Researcher: The surface this binder covers runs along an exposed strand of the target, a bacterial thioesterase domain-containing protein, and onto the helices beside it.

The target sequence is MPELNEIRSRFAGDRFATEAAGAAIREAGPGRAVCVMPIRPVHLNANSAPMGGAVFTLADFAFAVAANGFSDRITVTQQVSVSFLSAARGSTLIAEARCLKAGRTTCLYAVEVTDDLGAKVAYLTVNGYTVGAAPGAGKNPV

The starting binder is FDEILALIAFALRHARDLFYYAKNYGDDDDDDDLLTFSLTANFYDDGGDVVTVTITIVPDDDGRLRVYVSVS

Computed backbone of the complex, before any changes:
């Protein structure tokens, strides 16, 4: 399995998540990832709570790492449901993505977002669409 | 309002990736005209009331994208 720093390097190109929002990978394995994001003023809405878009950015990044970090195929999001449950009260958001089901072309992941004080901030389900192992090969008879 | 705009931007980003990868690496015959991206966001308040935003993005025959947004 690739080392964690190798996985971090593979996802460093998502600069919106890793640089603009500040999401970082804490743990990663096949079908699972834990990502963290320190809460910064740029994330906050007028009520001093992290905007849903910032929370979603972290959760989406965690899904991408879990689904794509250890796979030879590419999984993209086809459908997502996000429930914003309560405002974070701590200083760090924590997202954990887990594969619930993996089929041939479709998959289901859950992402739980909490803060460092244990607040339940958001919950996501993500339906992924997985394309073939090699470009073009999965479409044509061999 | 700013929350909804951010969600629309994310939905467009993901729809672009979905349609690109399905077209270039997927099974063309399996995904004719049925490919749709959707994002549903439920915003719960402290009292348990909810506002739901649903964003659906469908490719057009012209190569354009149709974006549907509902709030309930």
């Amino acid at each position: 399995m690739p080392e964690l720093n190798e996985i971090r390097s593979r996802f460093a190109g998502d600069r919106f998540a890793t640089e603009a929002a500040g999401a970082a990978i804490r743990e990663a394995g096949p079908g699972r990832a834990v990502c963290v994001m320190p809460i910064r003023p740029v994330h906050l809405n007028a009520n001093s709570a992290p905007m849903g878009g910032a929370v979603f950015t972290l959760a989406d990044f965690a899904f991408a790492v879990a689904a794509n970090g250890f796979s030879d195929r590419i999984t993209v999001t086809q459908q997502v449901s996000v429930s914003f449950l309560s405002a974070a009260r701590g200083s760090t958001l924590i997202a954990e993505a887990r594969c619930l089901k993996a089929g041939r072309t479709t998959c289901l992941y859950a992402v739980e977002v909490t803060d460092d004080l244990g607040a339940k901030v958001a919950y996501l389900t993500v339906n992924g669409y997985t394309v073939g192992a090699a470009p073009g090969a999965g479409k044509n008879p061999v | 309002f700013d929350e909804i705009l951010a969600l629309i931007a994310f939905a467009l980003r993901h729809a672009r990736d979905l349609f690109y990868y399905a077209k270039n690496y997927g099974d063309d015959d399996d995904d004719d005209d049925l490919l749709t991206f959707s994002l549903t966001a439920n915003f719960y308040d402290d009292g348990g009331d909810v506002v739901t935003v649903t964003i659906t993005i469908v490719p057009d025959d012209d190569g354009r994208l149709r974006v549907y947004v509902s709030v309930s």

How do they meet?

Modeller: The binder's first strand, from Ser38 to Tyr44, pairs through backbone hydrogen bonds with the target's strand from Gln78 to Phe84, while its first helix lies alongside. All the structures and binding effects here come from computation, not measurement.

Researcher: Is Glu3Tyr, together with Asp28Glu and Phe37Leu, a neutral change for binding?

Modeller: No, it's predicted to be detrimental. Early in the binder's helix, Tyr3 trades a hydrogen bond to the backbone of target Gly52 for one to Pro50, and reaches Phe84. In the binder's loop, Glu28 loses the salt bridge to target Lys139. On the strand, Leu37 still touches target Thr77 and Gln78. The lost charge pair may matter, but this step isolates no substitution.

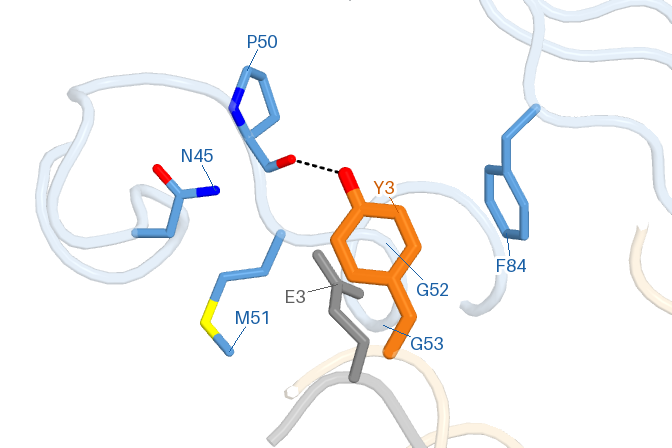
Glu3Tyr, with the old side chain in gray, the new one in orange, and target residues including Pro50, Met51, Gly52 and Phe84 in blue. These views use one predicted model apiece and draw its polar contacts as dashes; the description keeps to bonds found in a majority of the models.

Researcher: Would Phe37Tyr strengthen the binder's grip?

Modeller: No, predicted binding stays roughly where it was. Either ring rests against target Thr77 and Gln78, and the added hydroxyl finds no hydrogen-bond partner on the target. The starting design remains the current lead.

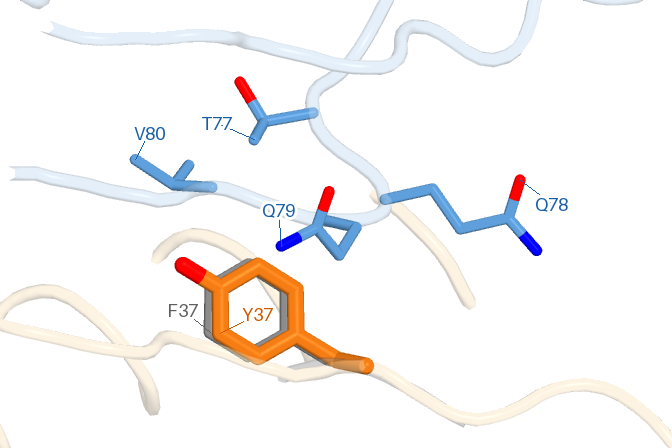
Phe37Tyr beside target Thr77, Gln78, Gln79 and Val80.

Researcher: What happens when the binder carries His14Lys?

Modeller: Predicted binding stays about level. From the binder's helix, histidine hydrogen-bonds to target Asp60 and touches Thr77. Lysine forms a salt bridge with Asp60 but leaves Thr77, perhaps an even trade. It isn't carried forward from this step.

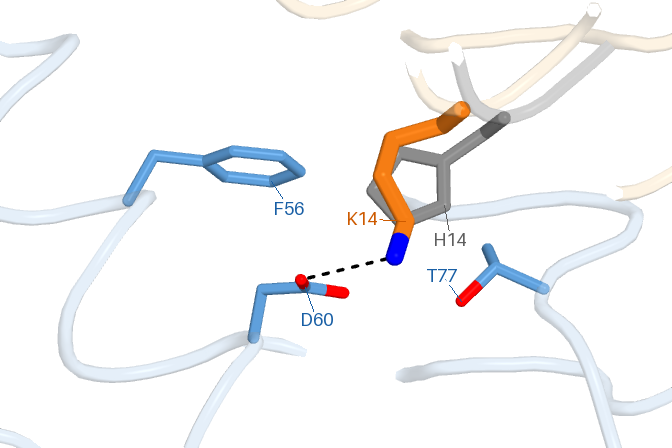
His14Lys with target Phe56, Asp60 and Thr77.

Researcher: Give a verdict on Phe37Arg: tighter, looser or the same?

Modeller: Much looser, by prediction. The variant has no reliable placement on the target, so its contacts can't be read. Since tyrosine is tolerated here, I infer that a flexible, charged side chain is a poor replacement for a ring lying on target Thr77 and Gln78.

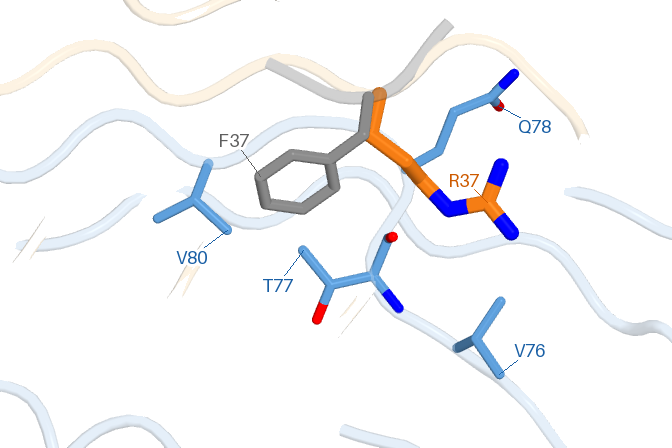
Phe37Arg near target Val76, Thr77, Gln78 and Val80.

Researcher: Is the combination of Leu18Thr, Asn24His and Asp31Ile neutral?

Modeller: No, it's expected to hurt binding. In the binder's helix, Leu18 spans target Val76, Gln78 and Tyr129. The smaller threonine keeps only Val76 of those, adding a hydrogen bond to the backbone of Thr77. Binder Ala22 and Tyr25 also lose their packing. Helix position 24 and loop position 31 make no lasting contact either way, so reduced hydrophobic coverage is a plausible cause, though unproven.

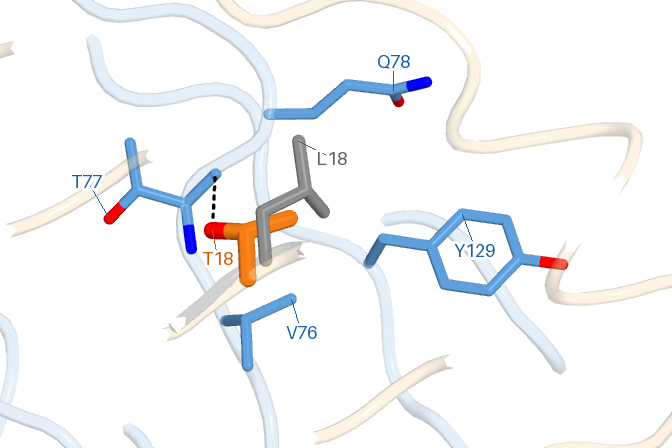
Leu18Thr among target Val76, Thr77, Gln78 and Tyr129.

Researcher: Would Ala41Thr improve the hold on the target?

Modeller: No, it greatly weakens the modelled grip. Ala41, on the binder's pairing strand, only grazes target Val82 and Phe84, whereas threonine presses against both. Extra contact need not mean a better fit: a branched, partly polar side chain may crowd this hydrophobic spot or bury its hydroxyl unfavorably.

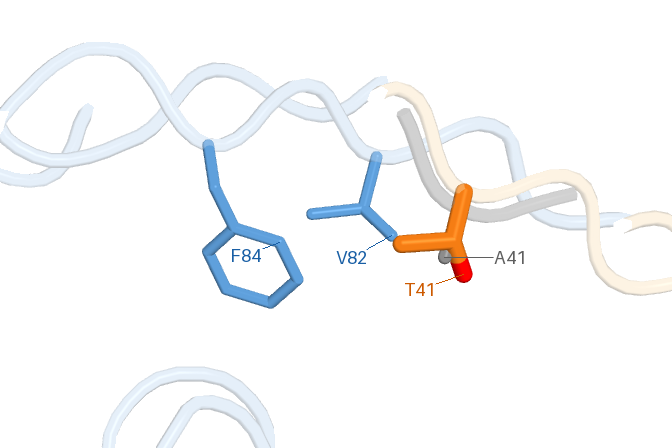
Ala41Thr facing target Val82 and Phe84.

Researcher: How does binding respond to Leu39Phe?

Modeller: It is predicted to stay level. On the same binder strand, leucine sits against target Phe56 and Val80. Phenylalanine keeps both and extends to Val82. There seems to be room for a larger hydrophobic group but no clear reward, so leucine stays.

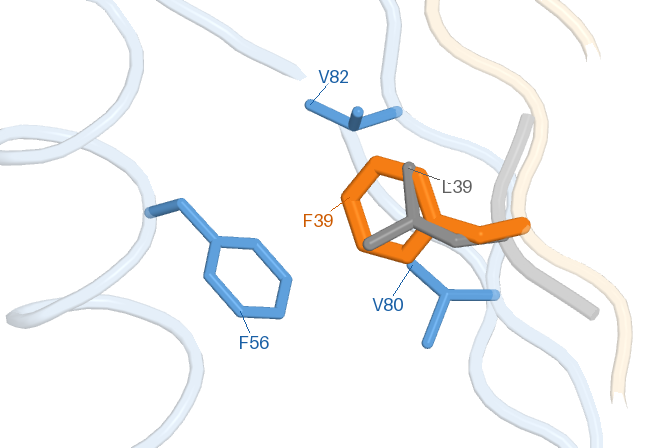
Leu39Phe with target Phe56, Val80 and Val82.

Researcher: And Phe10Leu with Asp17Glu and Ala22Arg: tighter, looser or the same?

Modeller: Tighter, the prediction says. All three lie in the binder's helix. Leu10 keeps the ring's contacts with target Phe16, Gly53 and Phe56. The longer Glu17 settles against target Val76 and Val142, where aspartate only brushed Val76. Arg22 retains contact with target Tyr129 and adds a hydrogen bond to Gln78. Longer reach may help, but no substitution can take the credit alone. This becomes the current lead, and later steps build on it.

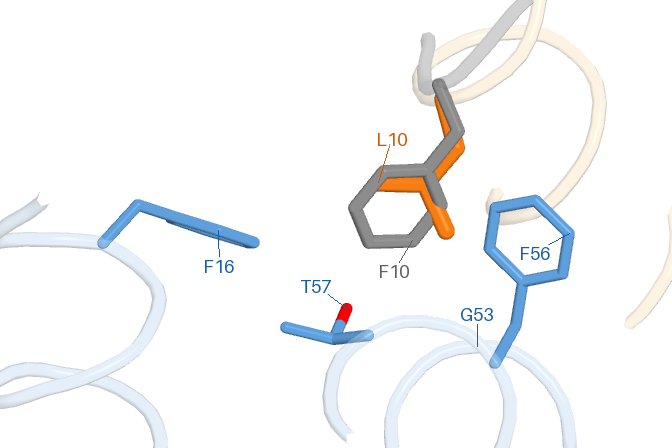
Phe10Leu against target Phe16, Gly53, Phe56 and Thr57.

Researcher: Are Tyr21Met, Phe37Leu and Leu39Lys neutral as a group?

Modeller: No, they're predicted to be severely detrimental, leaving the binding arrangement uncertain. In the current lead, the helix's Tyr21 covers target Ile74, Val76 and Val131. This step removes that ring and the one at binder position 37, and puts a charge where Leu39 meets target Phe56 and Val80. Burying lysine could be costly, but the effects can't be separated.

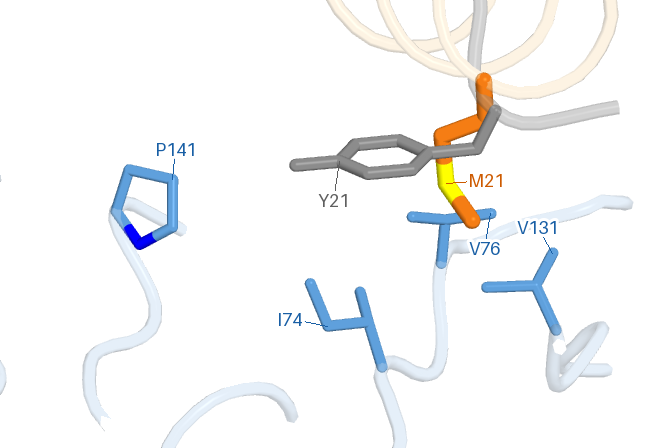
Tyr21Met, with the variant laid onto the earlier design's pose, near target Ile74, Val76, Val131 and Pro141.

Researcher: Would Glu3Ser, Ala6Phe and Tyr21Trp together tighten the grip?

Modeller: No, computed binding hardly moves. Along the binder's helix, Ser3 gives up glutamate's hydrogen bonds to target Asn45 and Gly52. Phe6 meets target Phe16, Met51 and Gly53, where alanine only skimmed Met51. Trp21 keeps tyrosine's partners and adds target Pro141. Gains and losses may cancel, and the current lead stands.

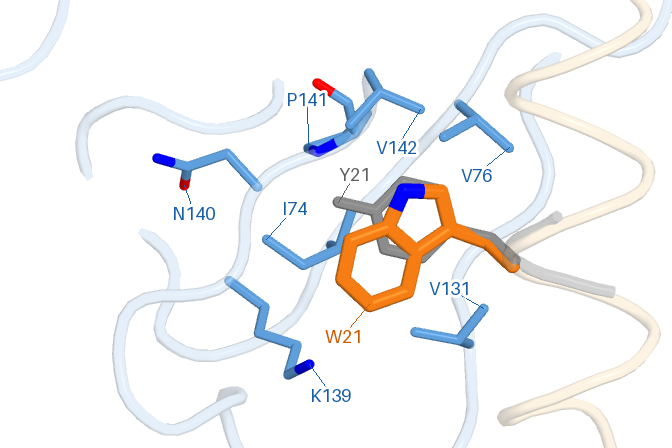
Tyr21Trp with target Ile74, Val76, Val131 and Pro141.

Researcher: What happens to binding with Glu17Gln?

Modeller: It probably stays level, going by the prediction. Glutamine keeps the helix's contact with target Val76 and loses Val142, while binder Arg13 gains a salt bridge to target Asp14. The negative charge at position 17 appears dispensable, which fits those nonpolar neighbors. Glutamate stays.

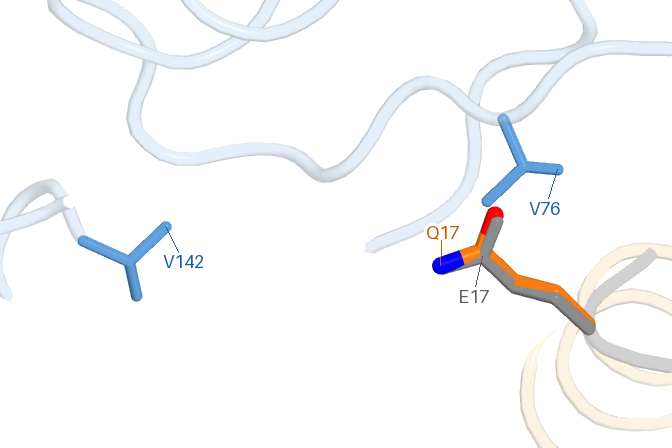
Glu17Gln beside target Val76 and Val142.

Researcher: What's the verdict on Ser38Thr?

Modeller: About the same predicted binding. Both residues hydrogen-bond to target Gln78 and Val80 through the backbone, so the strand pairing survives. Threonine's extra methyl group brings contact with target Gln79, without enough benefit to displace the current lead.

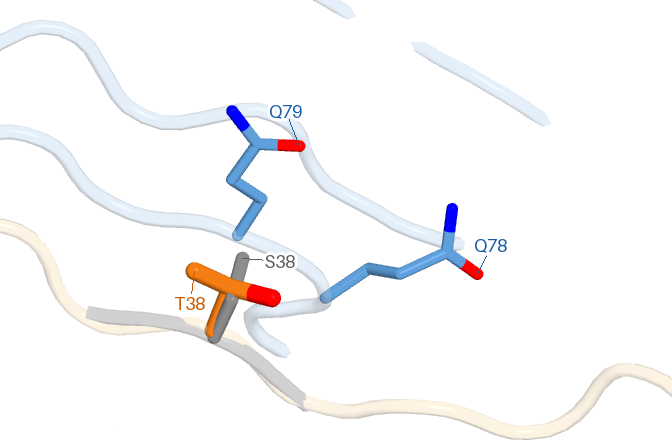
Ser38Thr next to target Gln78 and Gln79.

Researcher: Is Arg13Ile a neutral change?

Modeller: Yes, neutral in the prediction. In the current lead, this helix arginine only brushes target Phe16, and isoleucine makes no lasting contact. Arginine's salt bridge to target Asp14 comes and goes between variants, suggesting it contributes little. The substitution isn't kept.

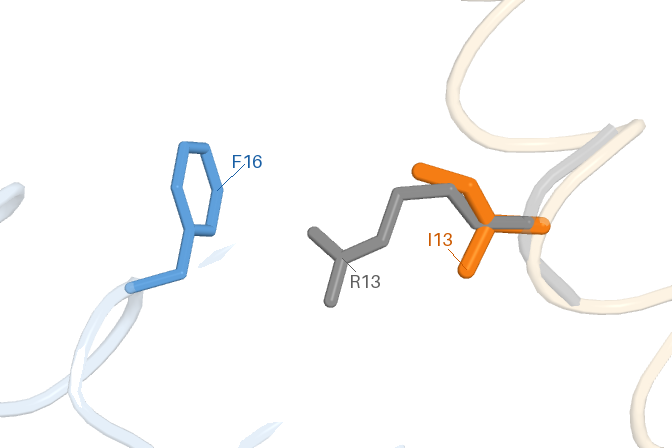
Arg13Ile near target Phe16.

Researcher: Would Asp30Val strengthen binding?

Modeller: No, it's expected to stay much as it was. Aspartate and valine both just skim target Tyr129 from the binder's loop, so there is presumably little for a hydrophobic group to bury. Binder Leu18 regains contact with Tyr129, but the current lead is unchanged.

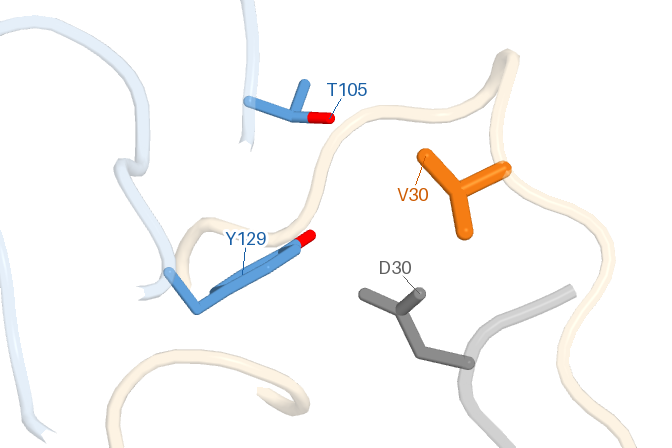
Asp30Val, with the old binder laid onto the new pose, near target Thr105 and Tyr129.

Researcher: What happens when the binder carries Leu10Val, Gly26Lys and Ser38Leu?

Modeller: Predicted binding deteriorates sharply. The shorter Val10 keeps target Phe56 but loses Phe16 and Gly53. In the binder's loop, Lys26 loses glycine's faint contact with target Tyr129, and may restrict the backbone. Leu38 preserves the strand pairing and touches target Gln79, while binder Arg22 loses its hydrogen bond to Gln78. Underfilling the space around position 10 is one possible cause among several.

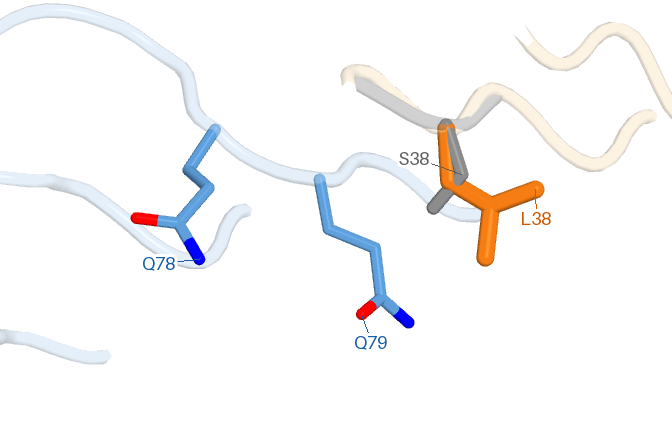
Ser38Leu beside target Gln78 and Gln79.

Researcher: Give a verdict on His14Lys in the current lead: tighter, looser or the same?

Modeller: Tighter, as modelled, and it becomes the current lead. Histidine here touches target Phe56 and hydrogen-bonds to Asp60. Lysine leaves Phe56 and forms a salt bridge with Asp60, its dependable positive charge suiting the carboxylate. That bridge also forms in the starting design, without a gain. The intervening helix substitutions may make the difference, though the contacts don't settle how.

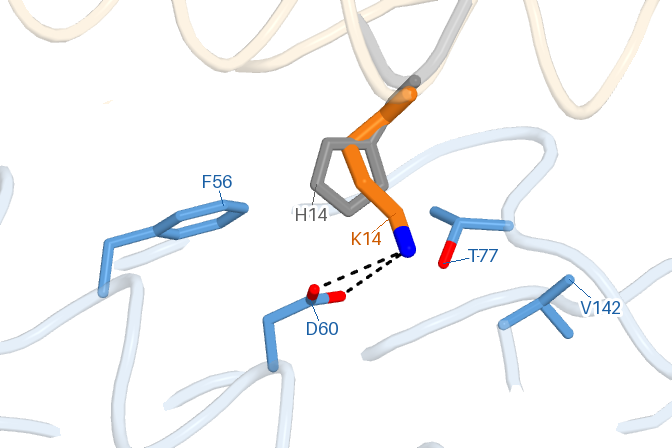
His14Lys with target Phe56, Asp60, Thr77 and Val142.

Researcher: Which design is best overall?

Modeller: That last one, carrying Phe10Leu, His14Lys, Asp17Glu and Ala22Arg. It is predicted to bind far better than the start, and its modelled interface is confident.

Its sequence is FDEILALIALALRKARELFYYRKNYGDDDDDDDLLTFSLTANFYDDGGDVVTVTITIVPDDDGRLRVYVSVS

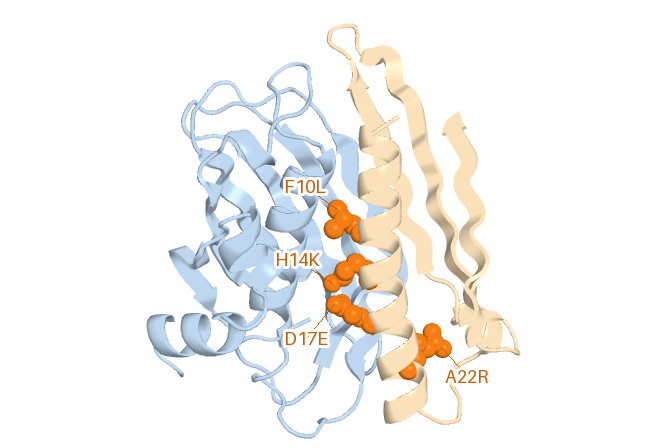
The whole final complex, with the target in pale blue, the binder in pale orange and the side chains that differ from the start as orange spheres.

Researcher: So what does this target want from a binder?

Modeller: The predictions favor a strand whose backbone pairs with target Gln78, Val80, Val82 and Phe84. On that binder strand, they favor an aromatic ring at 37, leucine or phenylalanine at 39 against target Phe56 and Val80, and a small alanine at 41. Binder Phe43 and Tyr44 continue the packing over target Ser83, Phe84 and Leu85.

On the binder's helix, the favored designs have leucine at 10 against target Phe16, Gly53 and Phe56, leucine at 18 over Val76, and an aromatic at 21 over Ile74, Val76 and Val131. They pair binder Lys14 with target Asp60, a benefit that depends on the surrounding sequence, and Arg22 with Gln78, a contribution never isolated. Binder positions 13 and 30 look more forgiving.

The clearest things to avoid are arginine at 37 and threonine at 41. Lysine at 39 and shorter side chains at 10 or 18 than leucine are also suspect, though they appear only in combinations predicted to weaken binding.